# Designing a nanobody against a RelE/StbE toxin

The target is the RelE/StbE replicon stabilization toxin from Actinomycetes.

Target sequence: MLYEIEWTAAALRELRKLDKQASRRIALAVTALGSDPRPFGCRALTGLPSGVMRIRVGDYRVVYQVEDTRVVVTVVRVAHRREVYRDL

Starting nanobody, numbered sequentially like the target: QVQLVESGGGMVQPGGSLRLSCAASGFTFRFYAMSWVRRAPGKGPEWVSTIISSVDMTYYADSVKGRFTISRDNAKNTLYLQMNSLKPEDTALYYCARSNKLDDDGLSYDHWGQGTQVTVSS

The two are predicted to dock like this:
């Protein structure tokens, strides 16, 4: 089953500020979530709505929500690992 | 089965233009990031460009920036590479490639076409 990938405006702005190499790696990792929204190494984030997950891409973290009933993954945050939780 | 069939290669003079096409079949095209990769005589593969529809972003190797434009038509299951201002060093076999899985480098191809030859010479 293939999930649609959606991005919040904030997450897209964060992605577009990164250097192109990091941006490409992160965009490809997110695209892969369409076929596997819960890959090995993903983590559910506590204290957030159900279905909010995180993956690692190099020094960056990608926070996304999985909605199995809608078959959608929504990326909500892209940030460096030291900054990803400050604005949640 | 997954098939990728490139076309549009040929011989052109320096400064010329070519448009490559890649017809895709056997998978849901719009869900996949797509890339062009080229192989010059006696050299290993060189990444040229990637297009990722979910973010409307395109990426280019420094050697082709400003000269090449990647695009796709998801309704026609077709990937394109517009190549302008061609140089002799662009001479290569050009492959259409499908990205499928993140690896340690963040870029992995699981299917390739057979390639289309581009030759730039006087």
């Amino acid at each position: 089953m293939l999930y649609e990938i959606e991005w919040t405006a904030a997450a897209l702005r964060e992605l577009r500020k990164l250097d192109k190499q990091a941006s490409r790696r992160i965009a490809l990792a997110v695209t892969a979530l369409g076929s596997d929204p819960r890959p090995f190494g993903c983590r559910a984030l506590t204290g957030l709505p159900s279905g909010v997950m995180r993956i690692r891409v190099g020094d960056y973290r990608v926070v996304y929500q999985v909605e199995d009933t809608r078959v959608v993954v929504t990326v909500v945050r892209v940030a460096h690992r030291r900054e990803v939780y400050r604005d949640l | 089965q997954v098939q990728l069939v490139e076309s549009g290669g040929g011989m052109v003079q320096p400064g010329g233009s070519l448009r490559l096409s890649c017809a895709a079949s056997g998978f849901t095209f719009r869900f996949y990031a797509m890339s062009w990769v080229r192989r010059a005589p006696g050299k290993g593969p060189e990444w040229v460009s990637t297009i990722i529809s979910s973010v409307d972003m395109t990426y280019y190797a420094d050697s082709v920036k400003g000269r090449f434009t990647i695009s796709r038509d998801n309704a026609k299951n077709t990937l394109y590479l517009q190549m302008n201002s061609l140089k002799p060093e662009d001479t290569a076999l050009y492959y259409c490639a499908r990205s499928n899985k993140l690896d340690d480098d963040g870029l992995s191809y699981d299917h390739w076409g057979q390639g289309t030859q581009v030759t730039v010479s006087s």

All structures and binding outcomes here are computed predictions, not measurements.

## Trial 1

Problem: Binder Y59, in CDR2, lies against target K20, S23 and R24 and hydrogen-bonds to S23. Would you estimate that Y59D strengthens, weakens or preserves binding?

Solution: It greatly weakens predicted binding, so the starting design remains the incumbent. No reliable complex emerges. Although aspartate could complement the basic neighbours, charge apparently cannot replace the ring's reach and packing.

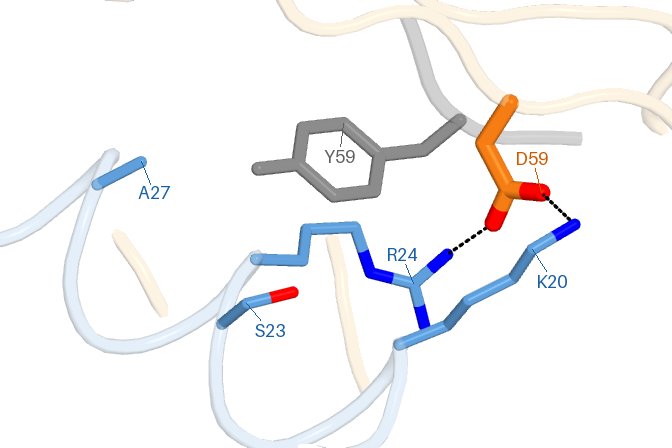
Y59D beside target K20, S23, R24 and A27, with the old side chain gray, the new one orange and target residues blue. Dashes in these pictures mark polar contacts in a single prediction; the text follows the consensus of the predictions, so the two can differ.

## Trial 2

Problem: In the binder's CDR3, N100 grazes target A32, while K101 has no stable contact. Rank N100S plus K101R against the incumbent: which should bind more strongly?

Solution: Neither; they are predicted to be about equivalent, and the incumbent stays. R101 meets target A32, but binder L107 leaves target L28, possibly an even trade.

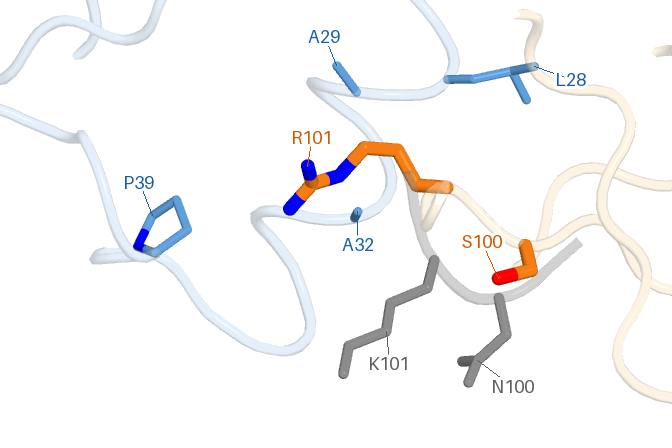
K101R and N100S with target L28, A29, A32 and P39.

## Trial 3

Problem: Binder F31, in CDR1, rests on target L2 and E4. Binder V55, in CDR2, contacts target W7, L12 and L15 and makes a backbone hydrogen bond to R16. Is F31Y plus V55L neutral for binding?

Solution: No, it is predicted to be very detrimental and is dropped. The binder has no convincing placement. The added hydroxyl or leucine's different shape may fit badly, but their effects cannot be separated.

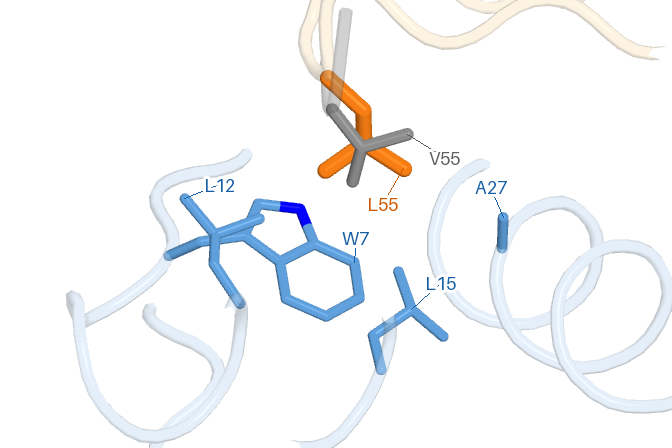
V55L with target W7, L12, L15 and A27.

## Trial 4

Problem: V55I enlarges the binder side chain facing target W7, L12 and L15. Do you expect it to strengthen, weaken or preserve binding?

Solution: It roughly preserves it, by this estimate, so valine stays. Isoleucine keeps the same contacts, including the backbone bond to target R16, probably because it shares valine's beta-branched shape.

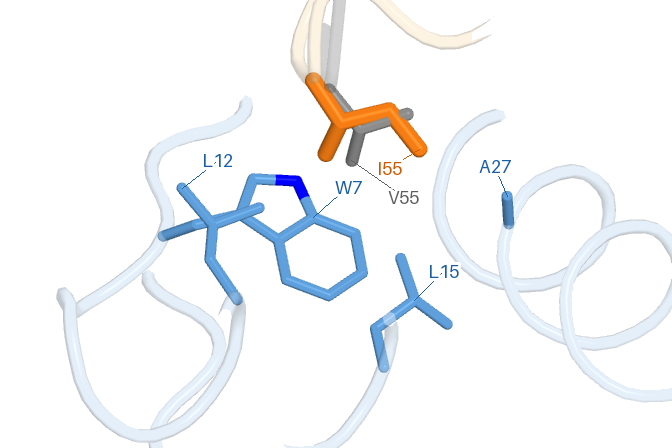
V55I with target W7, L12, L15 and A27.

## Trial 5

Problem: F31M replaces the binder ring lying on target L2 and E4. Which should bind more strongly, variant or incumbent?

Solution: They look about equal in the prediction, and F31 is retained. Methionine reaches both partners, suggesting that a flexible hydrophobic chain can stand in for the ring.

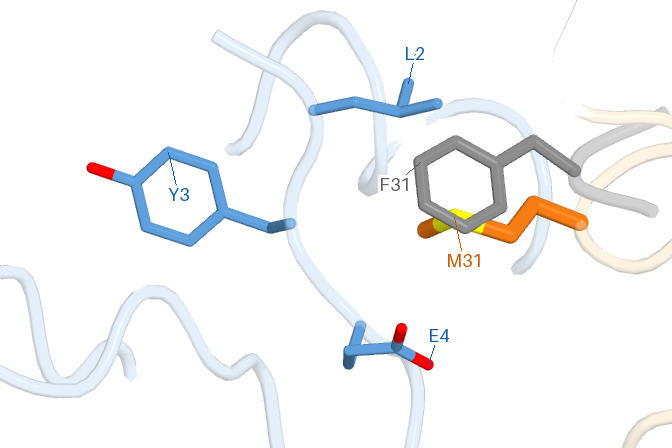
F31M with target L2, Y3 and E4.

## Trial 6

Problem: Binder S99, in CDR3, only brushes target L28. Is S99P a neutral change for binding?

Solution: No, it is predicted to be beneficial, and it joins the incumbent. P99 settles against target L28, while binder L107 loses that contact. Proline's nonpolar ring probably suits leucine better than a hydroxyl does, and may also stiffen the loop.

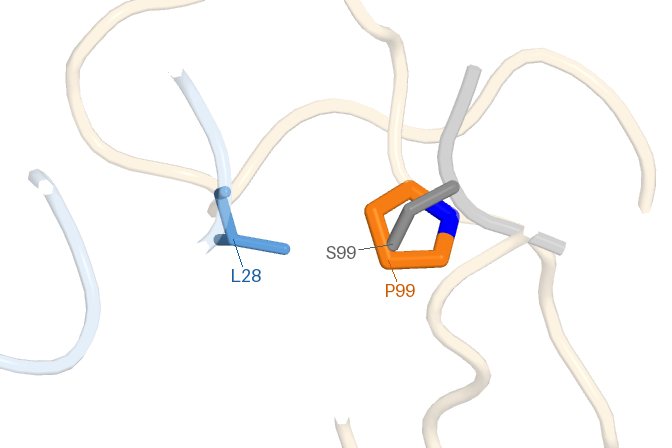
S99P with target L28.

## Trial 7

Problem: Y59E puts glutamate where the binder's tyrosine meets target K20, S23 and R24. What is your estimate: stronger, weaker or unchanged binding?

Solution: Much weaker, by this prediction, so Y59 stays. No dependable binding geometry is found. The longer acid fares like aspartate, again pointing to a need for the ring.

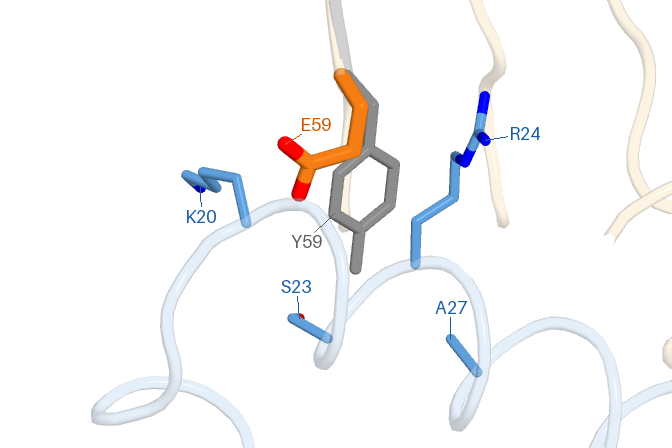
Y59E laid onto the earlier design's pose, with target K20, S23, R24 and A27.

## Trial 8

Problem: Binder M34, in CDR1, has no lasting contact with the target. How does M34D rank against the incumbent?

Solution: The incumbent is predicted to bind far more strongly and stays. The variant cannot be placed reliably, which interface contacts do not explain. This position usually points into a nanobody's core, where a charge could disturb the fold.

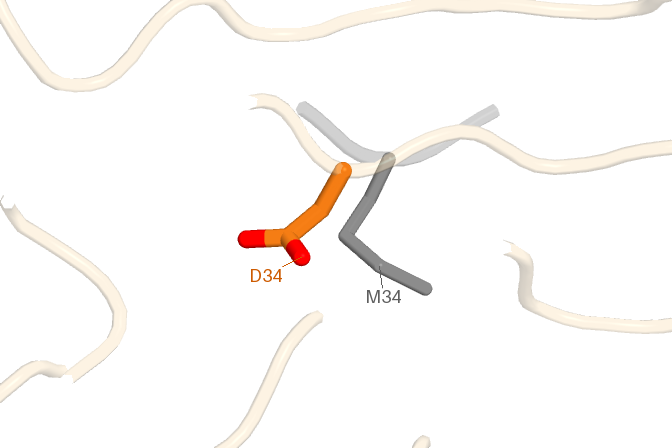
M34D, with no target residue close enough to draw.

## Trial 9

Problem: Binder G106, in CDR3, skims target L28. Is G106N neutral as far as binding goes?

Solution: Yes, it is predicted to be about neutral and is not adopted. Asparagine finds no steady partner, and binder L107 regains target L28 without evident benefit.

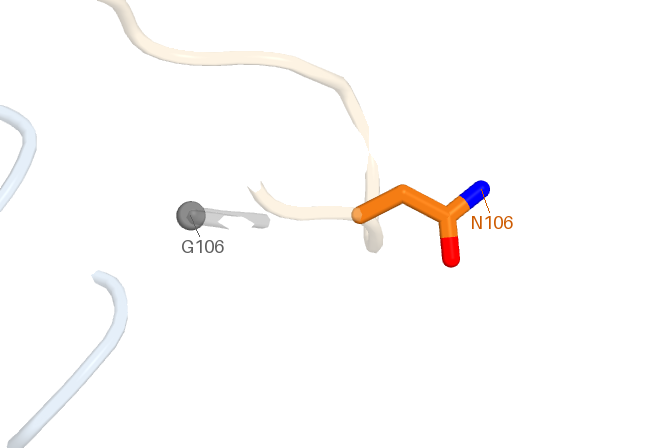
G106N, with the old binder laid onto the new pose and no target residue close enough to draw.

## Trial 10

Problem: Binder T28 (CDR1) grazes target L2, binder M57 (CDR2) contacts target L15 and R16, and binder P99 meets target L28. Should T28P, M57L and P99A together strengthen, weaken or preserve binding?

Solution: They weaken it, by this estimate, and are discarded. P28 engages target L2, but L57 and A99 make only glancing contacts. Binder Y59 and L107 gain target A27 and L28, respectively. Binder V55 loses target L15, and backbone bonds to target R16 and R25 disappear. The losses seem to outweigh the gains, though no single substitution can be blamed.

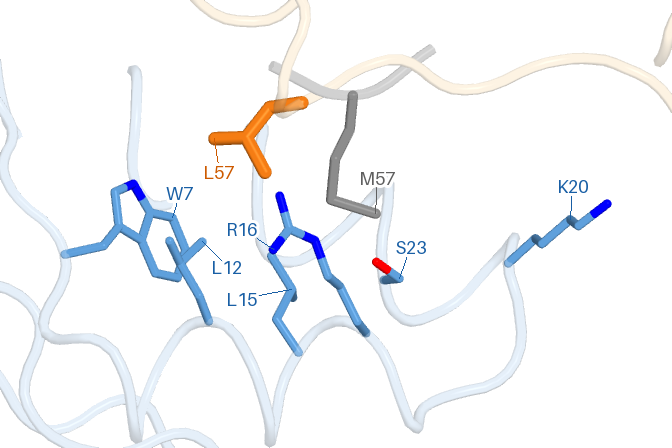
M57L with target W7, L12, L15, R16, K20 and S23.

## Trial 11

Problem: F31P and Y59L remove the binder rings covering target L2 and E4, and target K20, S23 and R24. Which should bind better, variant or incumbent?

Solution: The incumbent, by a wide predicted margin, so it stands. The variant yields no trustworthy complex. Proline may distort CDR1, and leucine lacks tyrosine's flat face and hydroxyl; either could be responsible.

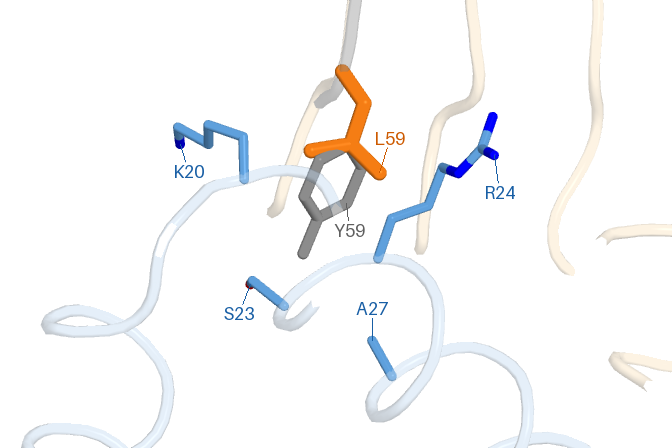
Y59L laid onto the earlier design's pose, with target K20, S23, R24 and A27.

## Trial 12

Problem: Binder V55 and M57 together cover target W7, L12, L15 and R16, and binder K101 currently touches target A32. Is combining V55G, M57F and K101R neutral?

Solution: No, it is computed to be highly detrimental and is rejected. The binding arrangement becomes uncertain. K101R was tolerated in trial 2, so suspicion falls on losing valine's packing or adding a bulky ring nearby.

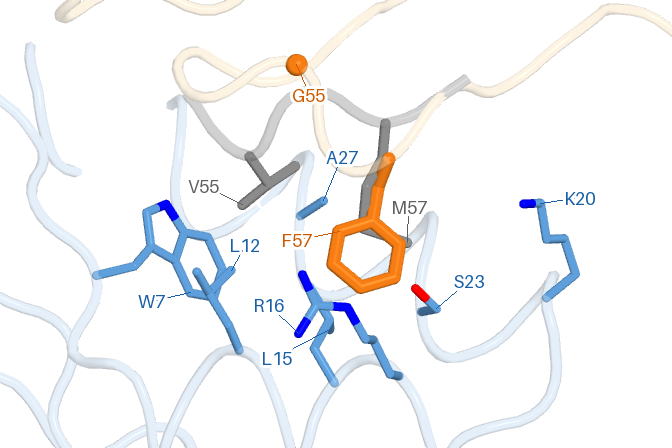
M57F and V55G with target W7, L12, L15, R16, K20, S23 and A27.

## Trial 13

Problem: Binder D56, in CDR2, brushes target R16; binder P99 rests on target L28; binder N100 has no steady partner. Would D56G, P99A and N100S together strengthen, weaken or preserve binding?

Solution: They sharply weaken predicted binding, and none is kept. No credible docking results. Both variants containing P99A have lost ground, but neither isolates it, and glycine could also loosen CDR2.

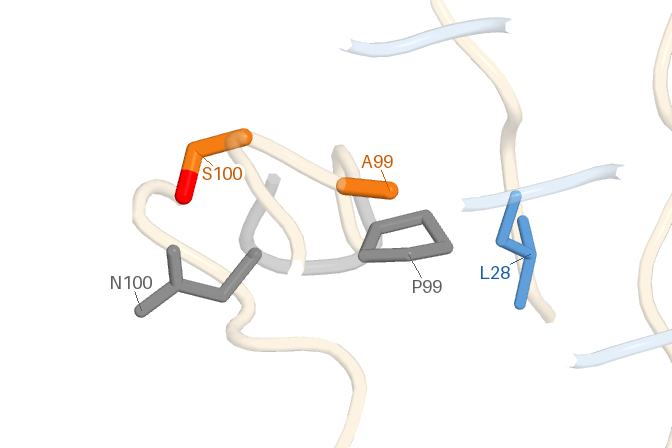
P99A and N100S with target L28.

## Trial 14

Problem: Binder I52, in CDR2, sits against A27 and L28 on a target helix. Rank I52L against the incumbent.

Solution: The incumbent is far stronger in the prediction and remains. The variant has no well-defined bound position. Since leucine matches isoleucine in size and is similarly hydrophobic, the position of the branch probably matters.

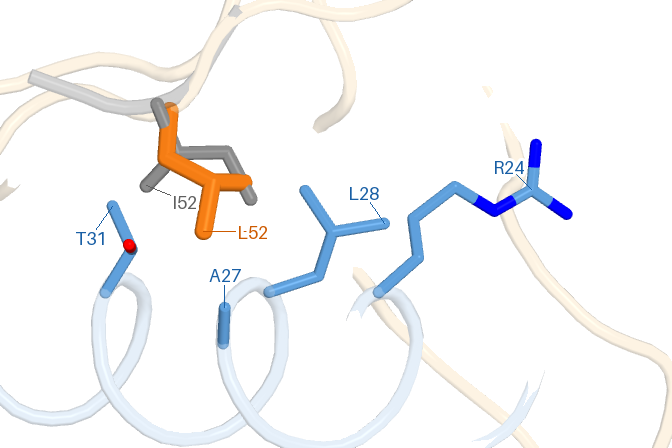
I52L laid onto the earlier design's pose, with target R24, A27, L28 and T31.

## Trial 15

Problem: Binder M57 lies on target L15 and R16, while binder L107, in CDR3, scarcely reaches target R24. Is M57L plus L107I neutral?

Solution: No, the pair improves predicted binding and is carried forward. L57 keeps target L15, and I107 packs against target R24 and L28. Binder S54 gains a hydrogen bond to target W7, and binder L102 meets target R25. Binder V55 loses target L15, and the backbone bonds to target R16 and R25 go. Better helix packing by I107 is a plausible cause, though it is not tested alone.

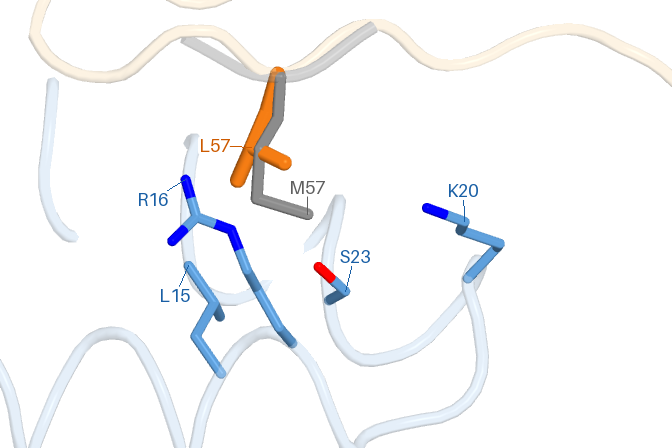
M57L with target L15, R16, K20 and S23.

## Trial 16

Problem: Binder S54, in CDR2, touches target I5 and hydrogen-bonds to target W7. Do you expect S54G to strengthen, weaken or preserve binding?

Solution: It strengthens it, by this estimate, and enters the incumbent. Glycine has no stable contact, and binder I52 loses target L28. However, target R16 gains a backbone hydrogen bond with binder D56 and packing from binder L57. Glycine's backbone freedom may let its neighbours sit better.

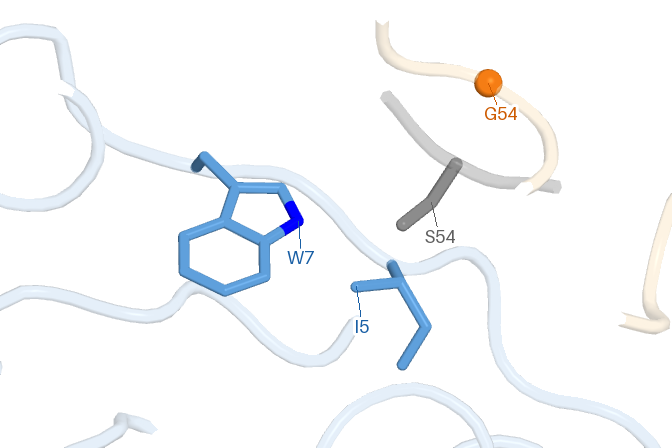
S54G with target I5 and W7.

## Trial 17

Problem: Binder F31 now spans target L2, Y3 and E4. Binder Y59 covers target K20, S23, R24 and A27, hydrogen-bonding to S23's side chain and backbone. How does F31A plus Y59E rank against the incumbent?

Solution: The incumbent has much stronger predicted binding and is kept. The variant finds no reliable fit. Y59E alone was very damaging earlier, so it may suffice here; alanine's share is unknown.

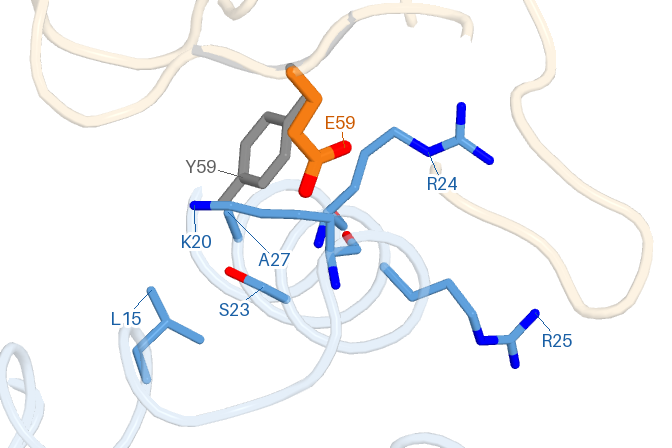
Y59E laid onto the earlier design's pose, with target L15, K20, S23, R24, R25 and A27.

## Trial 18

Problem: In the binder's CDR3, N100 and K101 now lack steady contacts, and D103 grazes target R25. Are N100T, K101P and D103G together neutral?

Solution: No, they are predicted to be beneficial, and all are adopted. P101 rests on target A29 and A32, while T100 and G103 have no lasting partners. Binder D104 forms a backbone-to-backbone hydrogen bond with target G58, binder T28 gains target L2, and binder L102 leaves target R25. Proline packing and a reshaped loop may both help, but the credit belongs to the set.

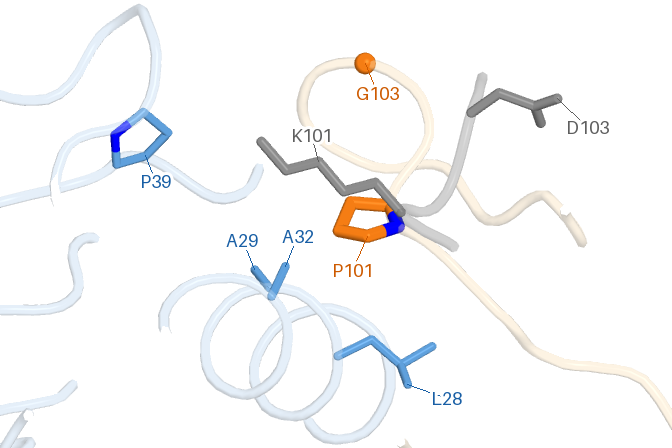
K101P and D103G with target L28, A29, A32 and P39.

## Trial 19

Problem: Binder V55 now contacts target W7 and L12. In this altered CDR2, should V55I strengthen, weaken or preserve binding?

Solution: It roughly preserves predicted binding, so valine stays. I55 holds only target W7. Binder I52 regains target L28, but binder D56 loses its bond to target R16 and binder L57 leaves target L15. The loop seems to absorb the extra bulk without net benefit.

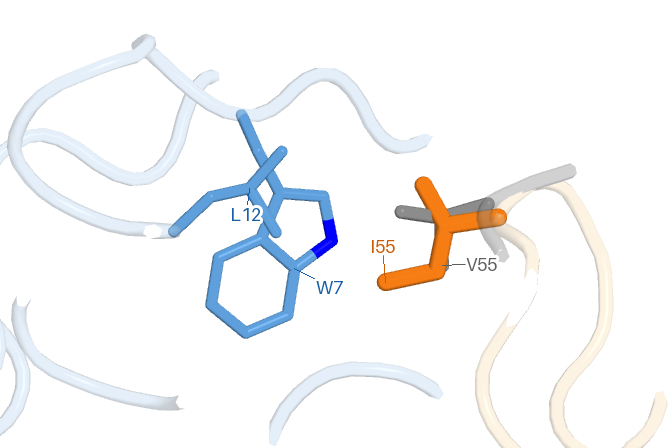
V55I with target W7 and L12.

## What this target wants

The best design comes from trial 18. It carries S54G, M57L, S99P, N100T, K101P, D103G and L107I, has a confidently modelled interface, and is predicted to bind far better than the start.

Final sequence: QVQLVESGGGMVQPGGSLRLSCAASGFTFRFYAMSWVRRAPGKGPEWVSTIISGVDLTYYADSVKGRFTISRDNAKNTLYLQMNSLKPEDTALYYCARPTPLGDDGISYDHWGQGTQVTVSS

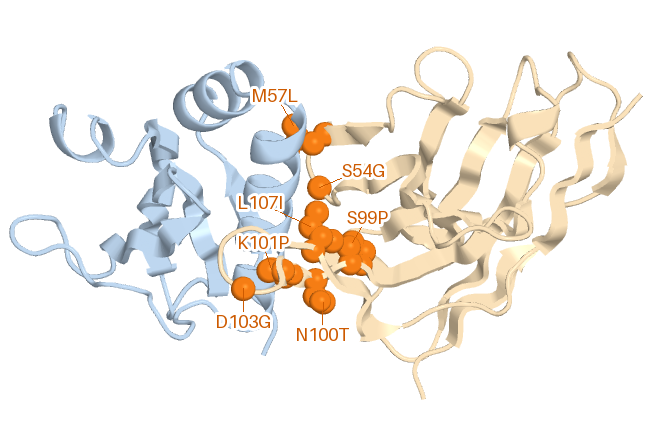
The whole final complex, with the target pale blue, the binder pale orange and side chains that differ from the start as orange spheres.

The predictions favor closely fitted packing along the target's helices. In the binder's CDR2, that means tyrosine at 59 against target K20, S23, R24 and A27, isoleucine at 52 against target A27, and valine or isoleucine at 55 by target W7. Glycine is preferred to serine at binder position 54, and leucine at 57 fits against target L15 and R16.

In CDR3, they favor proline at 99 on target L28. Binder P101, on target A29 and A32, and binder I107, on target R24, R25 and L28, are supported only as parts of combinations. Binder D56, D104 and D105 add backbone hydrogen bonds with target R16, G58 and R25, respectively.

At binder position 31, phenylalanine or methionine suits the target's N-terminal stretch. Binder R30 forms a salt bridge with target E4, and framework W47 leans on target R24, though neither was varied.

The predictions argue against replacing binder Y59 with an acid despite its basic surroundings, swapping I52 for leucine, or putting aspartate at position 34.